# Designing a minibinder against RimI

The target is ribosomal protein S18 acetylase RimI from Rhodobacterales.

Target sequence: MKLTPFHTILKDRTSILVREVTHEDRHLLEIGFAHLSDQSKYFRFLGHRKNLTSPELTKFTAVNGPDHVAVGAMVVGEPSPEPVAIARYFRLPDESHVAEIAITVVDSYQRQGLGSLLIGVLAKFADMEGITTFSALVHGENTTMLGLLRQLGGTRASMDGMEMNIRIPISGNTEGRSLSTVDDPFKDARRLASFQ

Starting binder sequence: MSRLDLLKGLMYDIAFSILSKKKGKKYAPEVKEFLERIEKAETAEEAEKVAEEMLERFFDFISLSDLRIYKRIKALGR

Modelled complex:
Amino acid sequence: MKLTPFHTILKDRTSILVREVTHEDRHLLEIGFAHLSDQSKYFRFLGHRKNLTSPELTKFTAVNGPDHVAVGAMVVGEPSPEPVAIARYFRLPDESHVAEIAITVVDSYQRQGLGSLLIGVLAKFADMEGITTFSALVHGENTTMLGLLRQLGGTRASMDGMEMNIRIPISGNTEGRSLSTVDDPFKDARRLASFQ
Amino acid sequence: MSRLDLLKGLMYDIAFSILSKKKGKKYAPEVKEFLERIEKAETAEEAEKVAEEMLERFFDFISLSDLRIYKRIKALGR
Repeated sequence: MKLTPFHTILKDRTSILVREVTHEDRHLLEIGFAHLSDQSKYFRFLGHRKNLTSPELTKFTAVNGPDHVAVGAMVVGEPSPEPVAIARYFRLPDESHVAEIAITVVDSYQRQGLGSLLIGVLAKFADMEGITTFSALVHGENTTMLGLLRQLGGTRASMDGMEMNIRIPISGNTEGRSLSTVDDPFKDARRLASFQ
Repeated sequence: MSRLDLLKGLMYDIAFSILSKKKGKKYAPEVKEFLERIEKAETAEEAEKVAEEMLERFFDFISLSDLRIYKRIKALGR
């Protein structure tokens, strides 16, 4: 089962592409941070690859499975796509209905719904694989992440010192989410994401 | 999916996390070197060595969930 890549628009009207991501996307990461040392040398090398056809398609065949999925968002533009967010889940071997999640959004693209969009795409993927709950371990001072997870229906399952274990119900049944919100926090992702 | 592929993917995520932060961008040459090393790894054990060095070096930038995911991937080979 594979996510069909899709386009959408952020709140500031920036066009983005959402697709599965793998370690083979490392050169897109290098492009996105090309403002670093030796940037002009790096751009000349990457600019030579403007006619990327078969090798770019190979990146979309990366190994994701029922137990591990990574999805990413990138700004579509010249000279190449700029990666702006990544989310990943990993199914727990000892709790087969639960998956651990991690999410990163580039600072300048925060507060535009990227986090909820990507986690929602993961949730749709995970629900089809029999996962009912996401888990995250979050530092108690990370109020941005805690706020996002709360908006997605997350609740504190436990706390050890400053480490908070958050559980987020993700099933299509909204009964669990009605305890924290009246709206489906994954409605945009459910509408936009399709699978082959 | 091999443990080697999973480790390479996770290290990409961690590199992205470091470089996505204002304070982390200055480490880009070092992060690039770690990514080059992990791409050359031919076994999961080689990748684990690189990953542990990277995690230790940048542990202030790594989410607790990413660290927990790493430990679970490592346990798949034990």

All structures and outcomes here are computed rather than measured, with each effect judged by comparing predicted interfaces.

## Helices 1 and 4 against the target's strands

Round 1 makes the replacements M1S/D5E/S20A, and the variant far outperforms the starting design in silico, becoming the current lead. Binder Ser1 gives up methionine's packing against target Val63, Asn64 and His68, while binder Glu5 gains a hydrogen bond to target His23. Binder Ala20, like serine before it, rests on target Val106 and shares a backbone hydrogen bond with Asp107. The gain cannot be assigned to any one replacement.

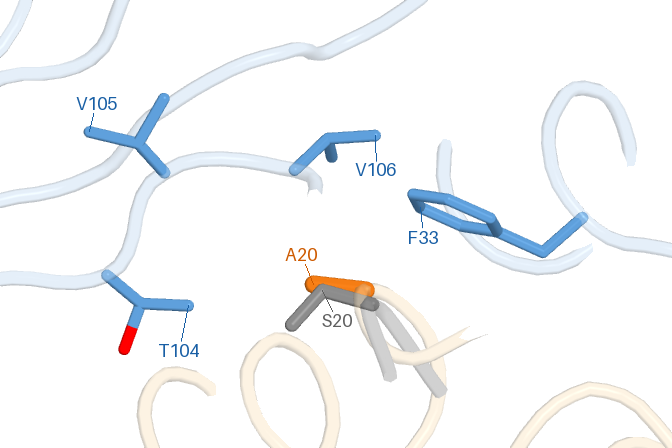
S20A is shown near target Phe33, Thr104 and Val106, with the old side chain gray, the new one orange and target residues blue. Only one of the repeated predictions is pictured each time, with dashes for its possible hydrogen bonds; the text counts only contacts that most of the models share.

Round 2 tries R68T/I69H in helix 4 and underperforms the current lead by a wide margin in silico. Binder Arg68 forms a salt bridge with target Glu100, hydrogen-bonds to Asn165 and lies against Leu137, whereas threonine only packs against Glu100. Binder His69 adds hydrogen bonds to target Arg88 and the Glu100 backbone. These may fail to repay the loss of arginine, or histidine may carry its own cost.

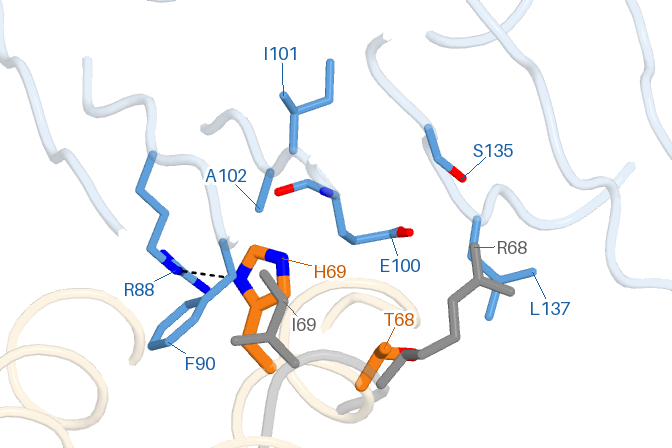
R68T/I69H is shown with target Arg88, Phe90, Glu100 and Leu137.

In round 3, A20N underperforms in silico. Asparagine still touches target Val106, but the backbone hydrogen bond to Asp107 disappears, and binder Tyr12 and Asp13 lose some packing. A small side chain probably lets the two backbones approach closely enough to bond.

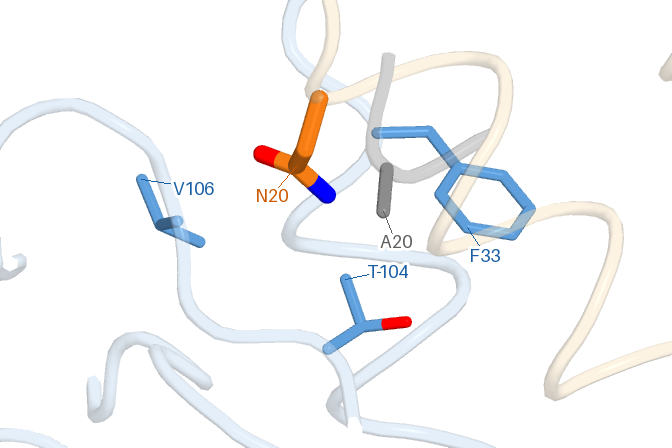
A20N is shown beside target Phe33, Thr104 and Val106.

Round 4 introduces L6K/L10F/F16K in helix 1, which greatly underperforms in silico. The variant cannot be placed reliably on the target. In the current lead, binder Leu6 touches target His68, and binder Phe16 fills a largely nonpolar pocket that includes target Leu29, Phe33, Ile86 and Val106. Burying a charged lysine there is a likely cost, although the other replacements may contribute.

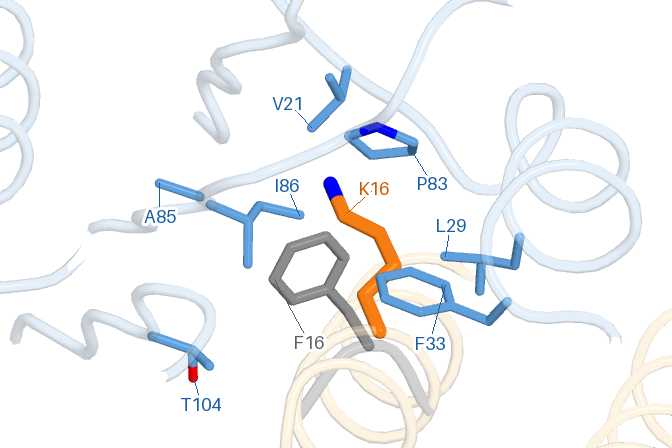
F16K is laid onto the earlier design's pose, among target Leu29, Phe33, Pro83 and Ile86.

With A15L/S65R, round 5 also underperforms heavily in silico, and its binding arrangement is uncertain. In the current lead, binder Ala15 only grazes target Leu29, but binder Ser65 hydrogen-bonds to target Glu100 and the backbones of Ile101 and Leu137. Arginine is plausibly too large for this snug polar site.

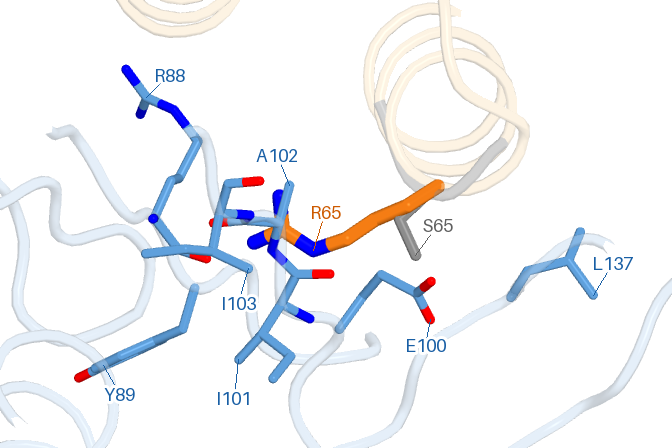
S65R is laid onto the earlier design's pose, near target Glu100, Ile101 and Leu137.

## Helix 4 and the flanks of helix 1

Round 6, L19F/R78Q, matches the current lead in silico and is not kept. Binder Phe19 retains leucine's contact with target Phe33 and also reaches Leu36, while binder position 78 makes no lasting contact in either form. Other helix 1 contacts are traded, and the larger side chain brings no evident net benefit.

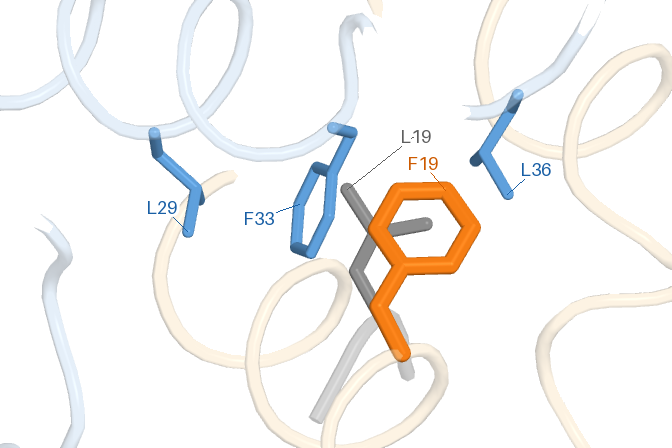
L19F is shown with target Leu29, Phe33 and Leu36.

Round 7 tests S65H alone, and it underperforms severely in silico. No dependable placement on the target emerges. Because nothing else changes, the loss traces to binder position 65, where a ring probably cannot fit the space in which serine bonds to the target's strands.

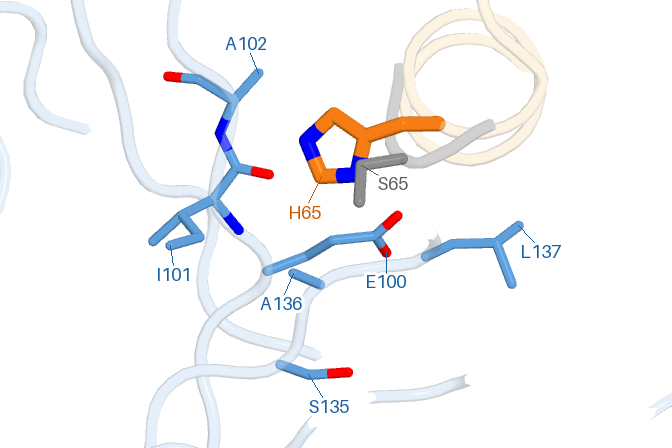
S65H is shown with target Glu100, Ile101, Ala102 and Leu137.

In round 8, K8I/R72I outperforms the current lead in silico, and both replacements are carried forward. The binder shifts, with its Ile8 meeting target Arg26 where lysine met His23. Binder Ile72 keeps arginine's contact with target Phe90 and exchanges Leu92 for Pro93, while binder Leu6 also gains Phe90. A branched hydrocarbon seems suited to this nonpolar patch, though neither replacement is tested alone.

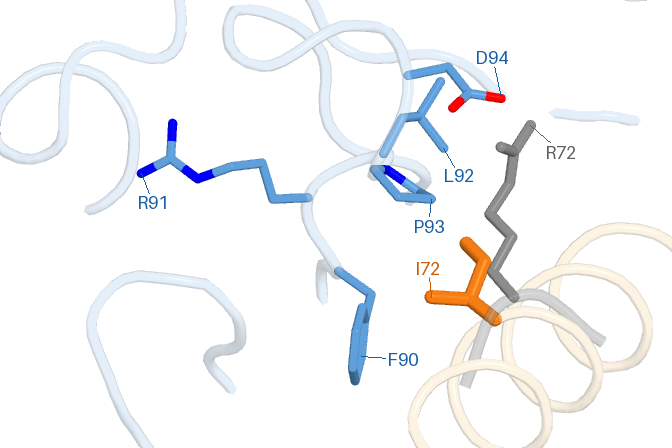
R72I is shown near target Phe90, Leu92 and Pro93.

Round 9 brings D66Q, which outperforms in silico and joins the current lead. Binder Asp66 only brushes target Ala102, and glutamine only brushes Ala102 and Thr104, so direct contacts explain little. A close approach between the positive charges of binder Arg68 and target Arg167 disappears, which may help.

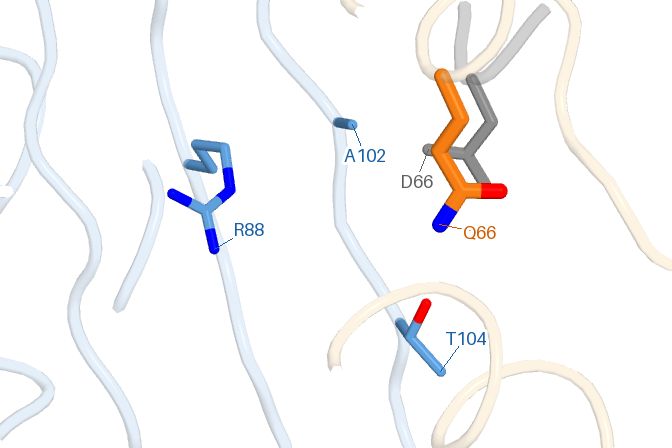
D66Q is shown with target Arg88, Ala102 and Thr104.

## Helices 1 and 2 beside the target's helical edge

The replacements of round 10, L19V/A28S, underperform in silico. Binder Val19 touches target Leu29 instead of Phe33, and binder position 28 stays out of steady contact. The binder moves, bringing its Tyr27 against the target but breaking the backbone bond from its Ala20 to target Asp107. Valine may be too short to hold this end of helix 1 in place.

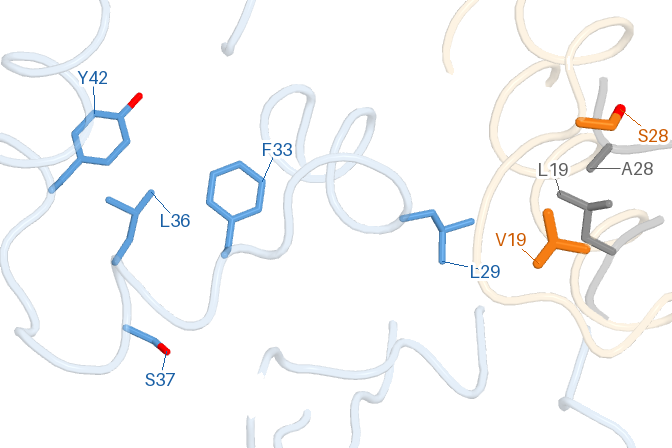
L19V/A28S is shown with target Leu29, Phe33 and Leu36.

Round 11 applies I8R/L76M, and the variant outperforms in silico to become the current lead. Binder Ile8, by now lying against target Phe60, gives way to an arginine that packs against target His23. Binder Met76, like leucine, only skims target Phe90. Binder Tyr12 gains target His23 and Asp25, and binder Ser1 hydrogen-bonds to the backbone of target Val63, suggesting that the pair seats helix 1 better.

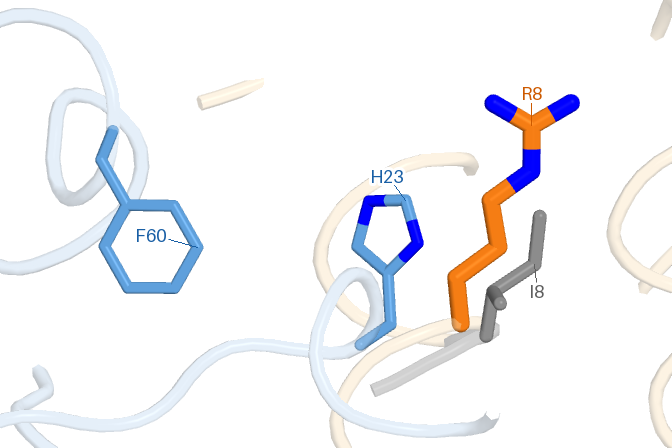
I8R is shown with target His23 and Phe60.

In round 12, Y12F performs on a par with the current lead in silico, so tyrosine stays. Phenylalanine preserves the contacts with target His23, Asp25, Arg26, Leu29 and Ile86, and adds Val21 and Thr22. The aromatic ring appears to do the work, with little need for the hydroxyl.

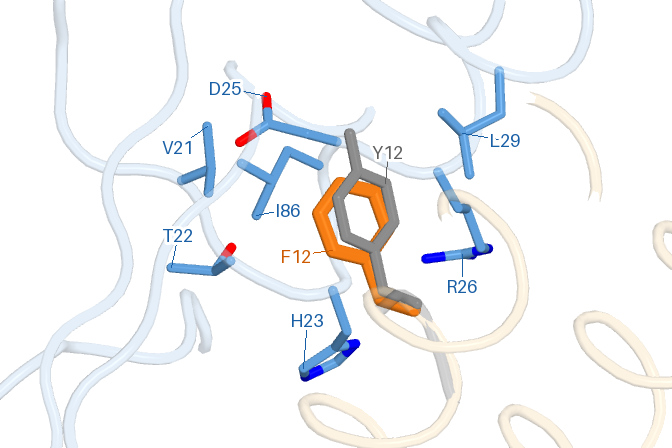
Y12F is shown among target His23, Asp25, Arg26, Leu29 and Ile86.

Round 13 pairs K26E/E39D and underperforms in silico. Binder position 26 has no stable target contact before or after. Binder Asp39 keeps the salt bridge to target Arg26 but loses glutamate's hydrogen bond and packing with target His23. Shorter reach is a reasonable explanation, although the accompanying charge reversal could also matter.

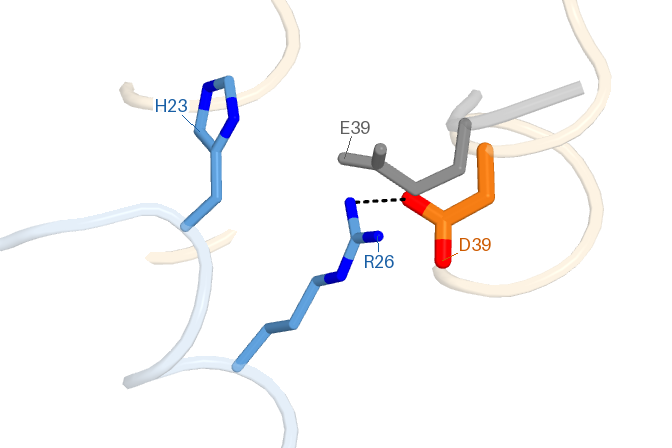
E39D is shown beside target His23 and Arg26.

## The surfaces around target Val106 and Leu137

Round 14 combines A20R/S63A/L64V, which underperforms by a large margin in silico. Binder Arg20 forms a salt bridge with target Asp107 but loses the backbone bond to it, as asparagine did. Binder Val64 lacks leucine's contact with target Val138, binder Ala63 loses a faint touch on target Ala102, and the whole binder shifts. The result fits a preference for a small residue at binder position 20, without isolating it.

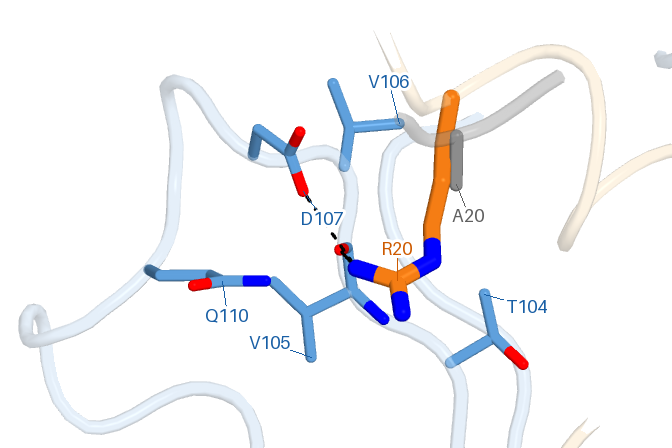
A20R is shown near target Val106, Asp107 and Gln110.

In round 15, L10F/F16Y greatly underperforms in silico. Binder Tyr16 hydrogen-bonds to the backbones of target Pro83 and Val84, but no longer packs against Val84 or Ala85. The binder is displaced, and its Gly9 loses a backbone hydrogen bond to target Arg88. The pocket may accommodate a hydroxyl poorly, though binder Phe10, which finds no steady target contact, could share the blame here and in round 4.

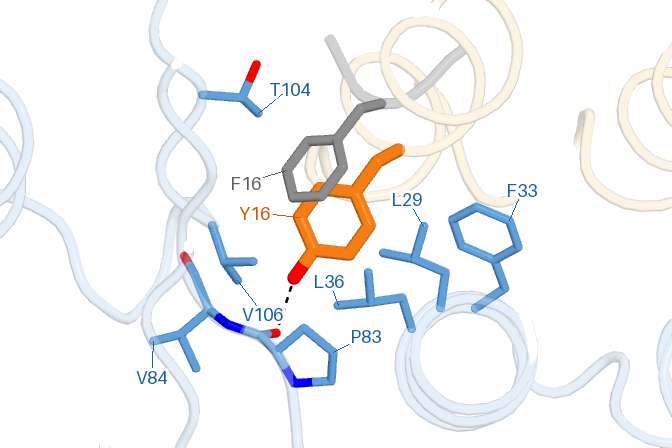
F16Y is shown among target Leu29, Phe33, Pro83, Val84 and Val106.

Round 16 makes K25R/S65N/Q66M, and the variant strongly underperforms in silico. Binder Asn65 still bonds to the backbones of target Ile101 and Leu137, but loses serine's hydrogen bond to Glu100, and the binder changes position. Binder Arg25 reaches target Leu36, while binder Met66 remains peripheral. Crowding at binder position 65 would agree with the arginine and histidine results, although the other replacements cannot be excluded.

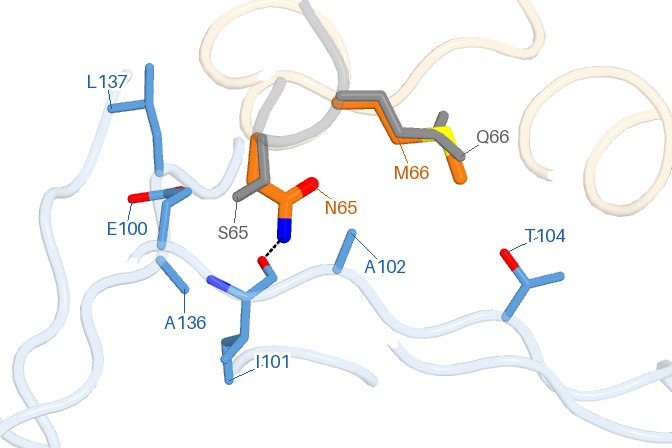
S65N/Q66M is shown with target Glu100, Ile101, Ala102, Thr104 and Leu137.

## The interface as a whole

The best design is the lead from round 11, which far outperforms the start in silico and has a confidently predicted interface. It carries M1S/D5E/K8R/S20A/D66Q/R72I/L76M.

Final binder sequence: SSRLELLRGLMYDIAFSILAKKKGKKYAPEVKEFLERIEKAETAEEAEKVAEEMLERFFDFISLSQLRIYKIIKAMGR

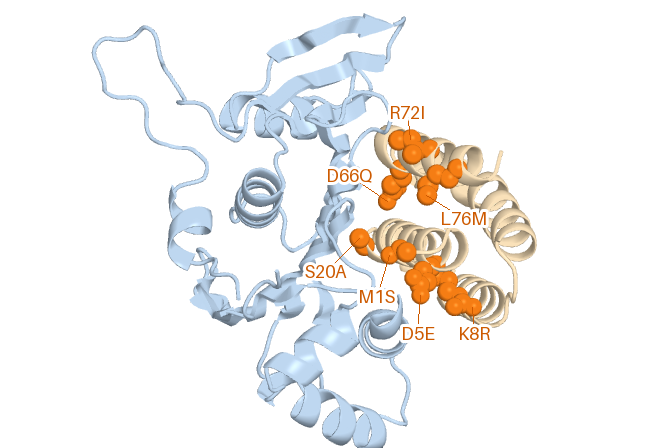
The final complex shows the target in pale blue and the binder in pale orange, with side chains that differ from the start as orange spheres.

On binder helix 1, the predictions favor aromatic anchors: Phe16 in the pocket lined by target Leu29, Ile86 and Val106, and either tyrosine or phenylalanine at binder position 12. They favor a small residue such as binder Ala20, which permits backbone bonding to target Asp107, and leucine or phenylalanine at binder position 19 to reach target Phe33. Acidic groups complement the target's arginines, with binder Asp13 meeting target Arg88 and binder Glu39, on helix 2, spanning target Arg26 and His23.

On binder helix 4, the favored arrangement places the small, polar Ser65 against the target's strands and the long, positive Arg68 beside target Glu100. Nonpolar side chains flank them: binder Leu64 on target Leu137 and Val138, and binder Ile69, Ile72 and Ile73 around target Phe90. Glutamine is preferred to aspartate at binder position 66.

The predictions argue most directly against larger side chains at binder positions 20 and 65. Combined replacements also caution against charge or a hydroxyl at binder position 16, phenylalanine at position 10, and shortening Leu19, Glu39 or Arg68. In these models, an added hydrogen bond or salt bridge often fails to compensate for disturbing an existing close fit.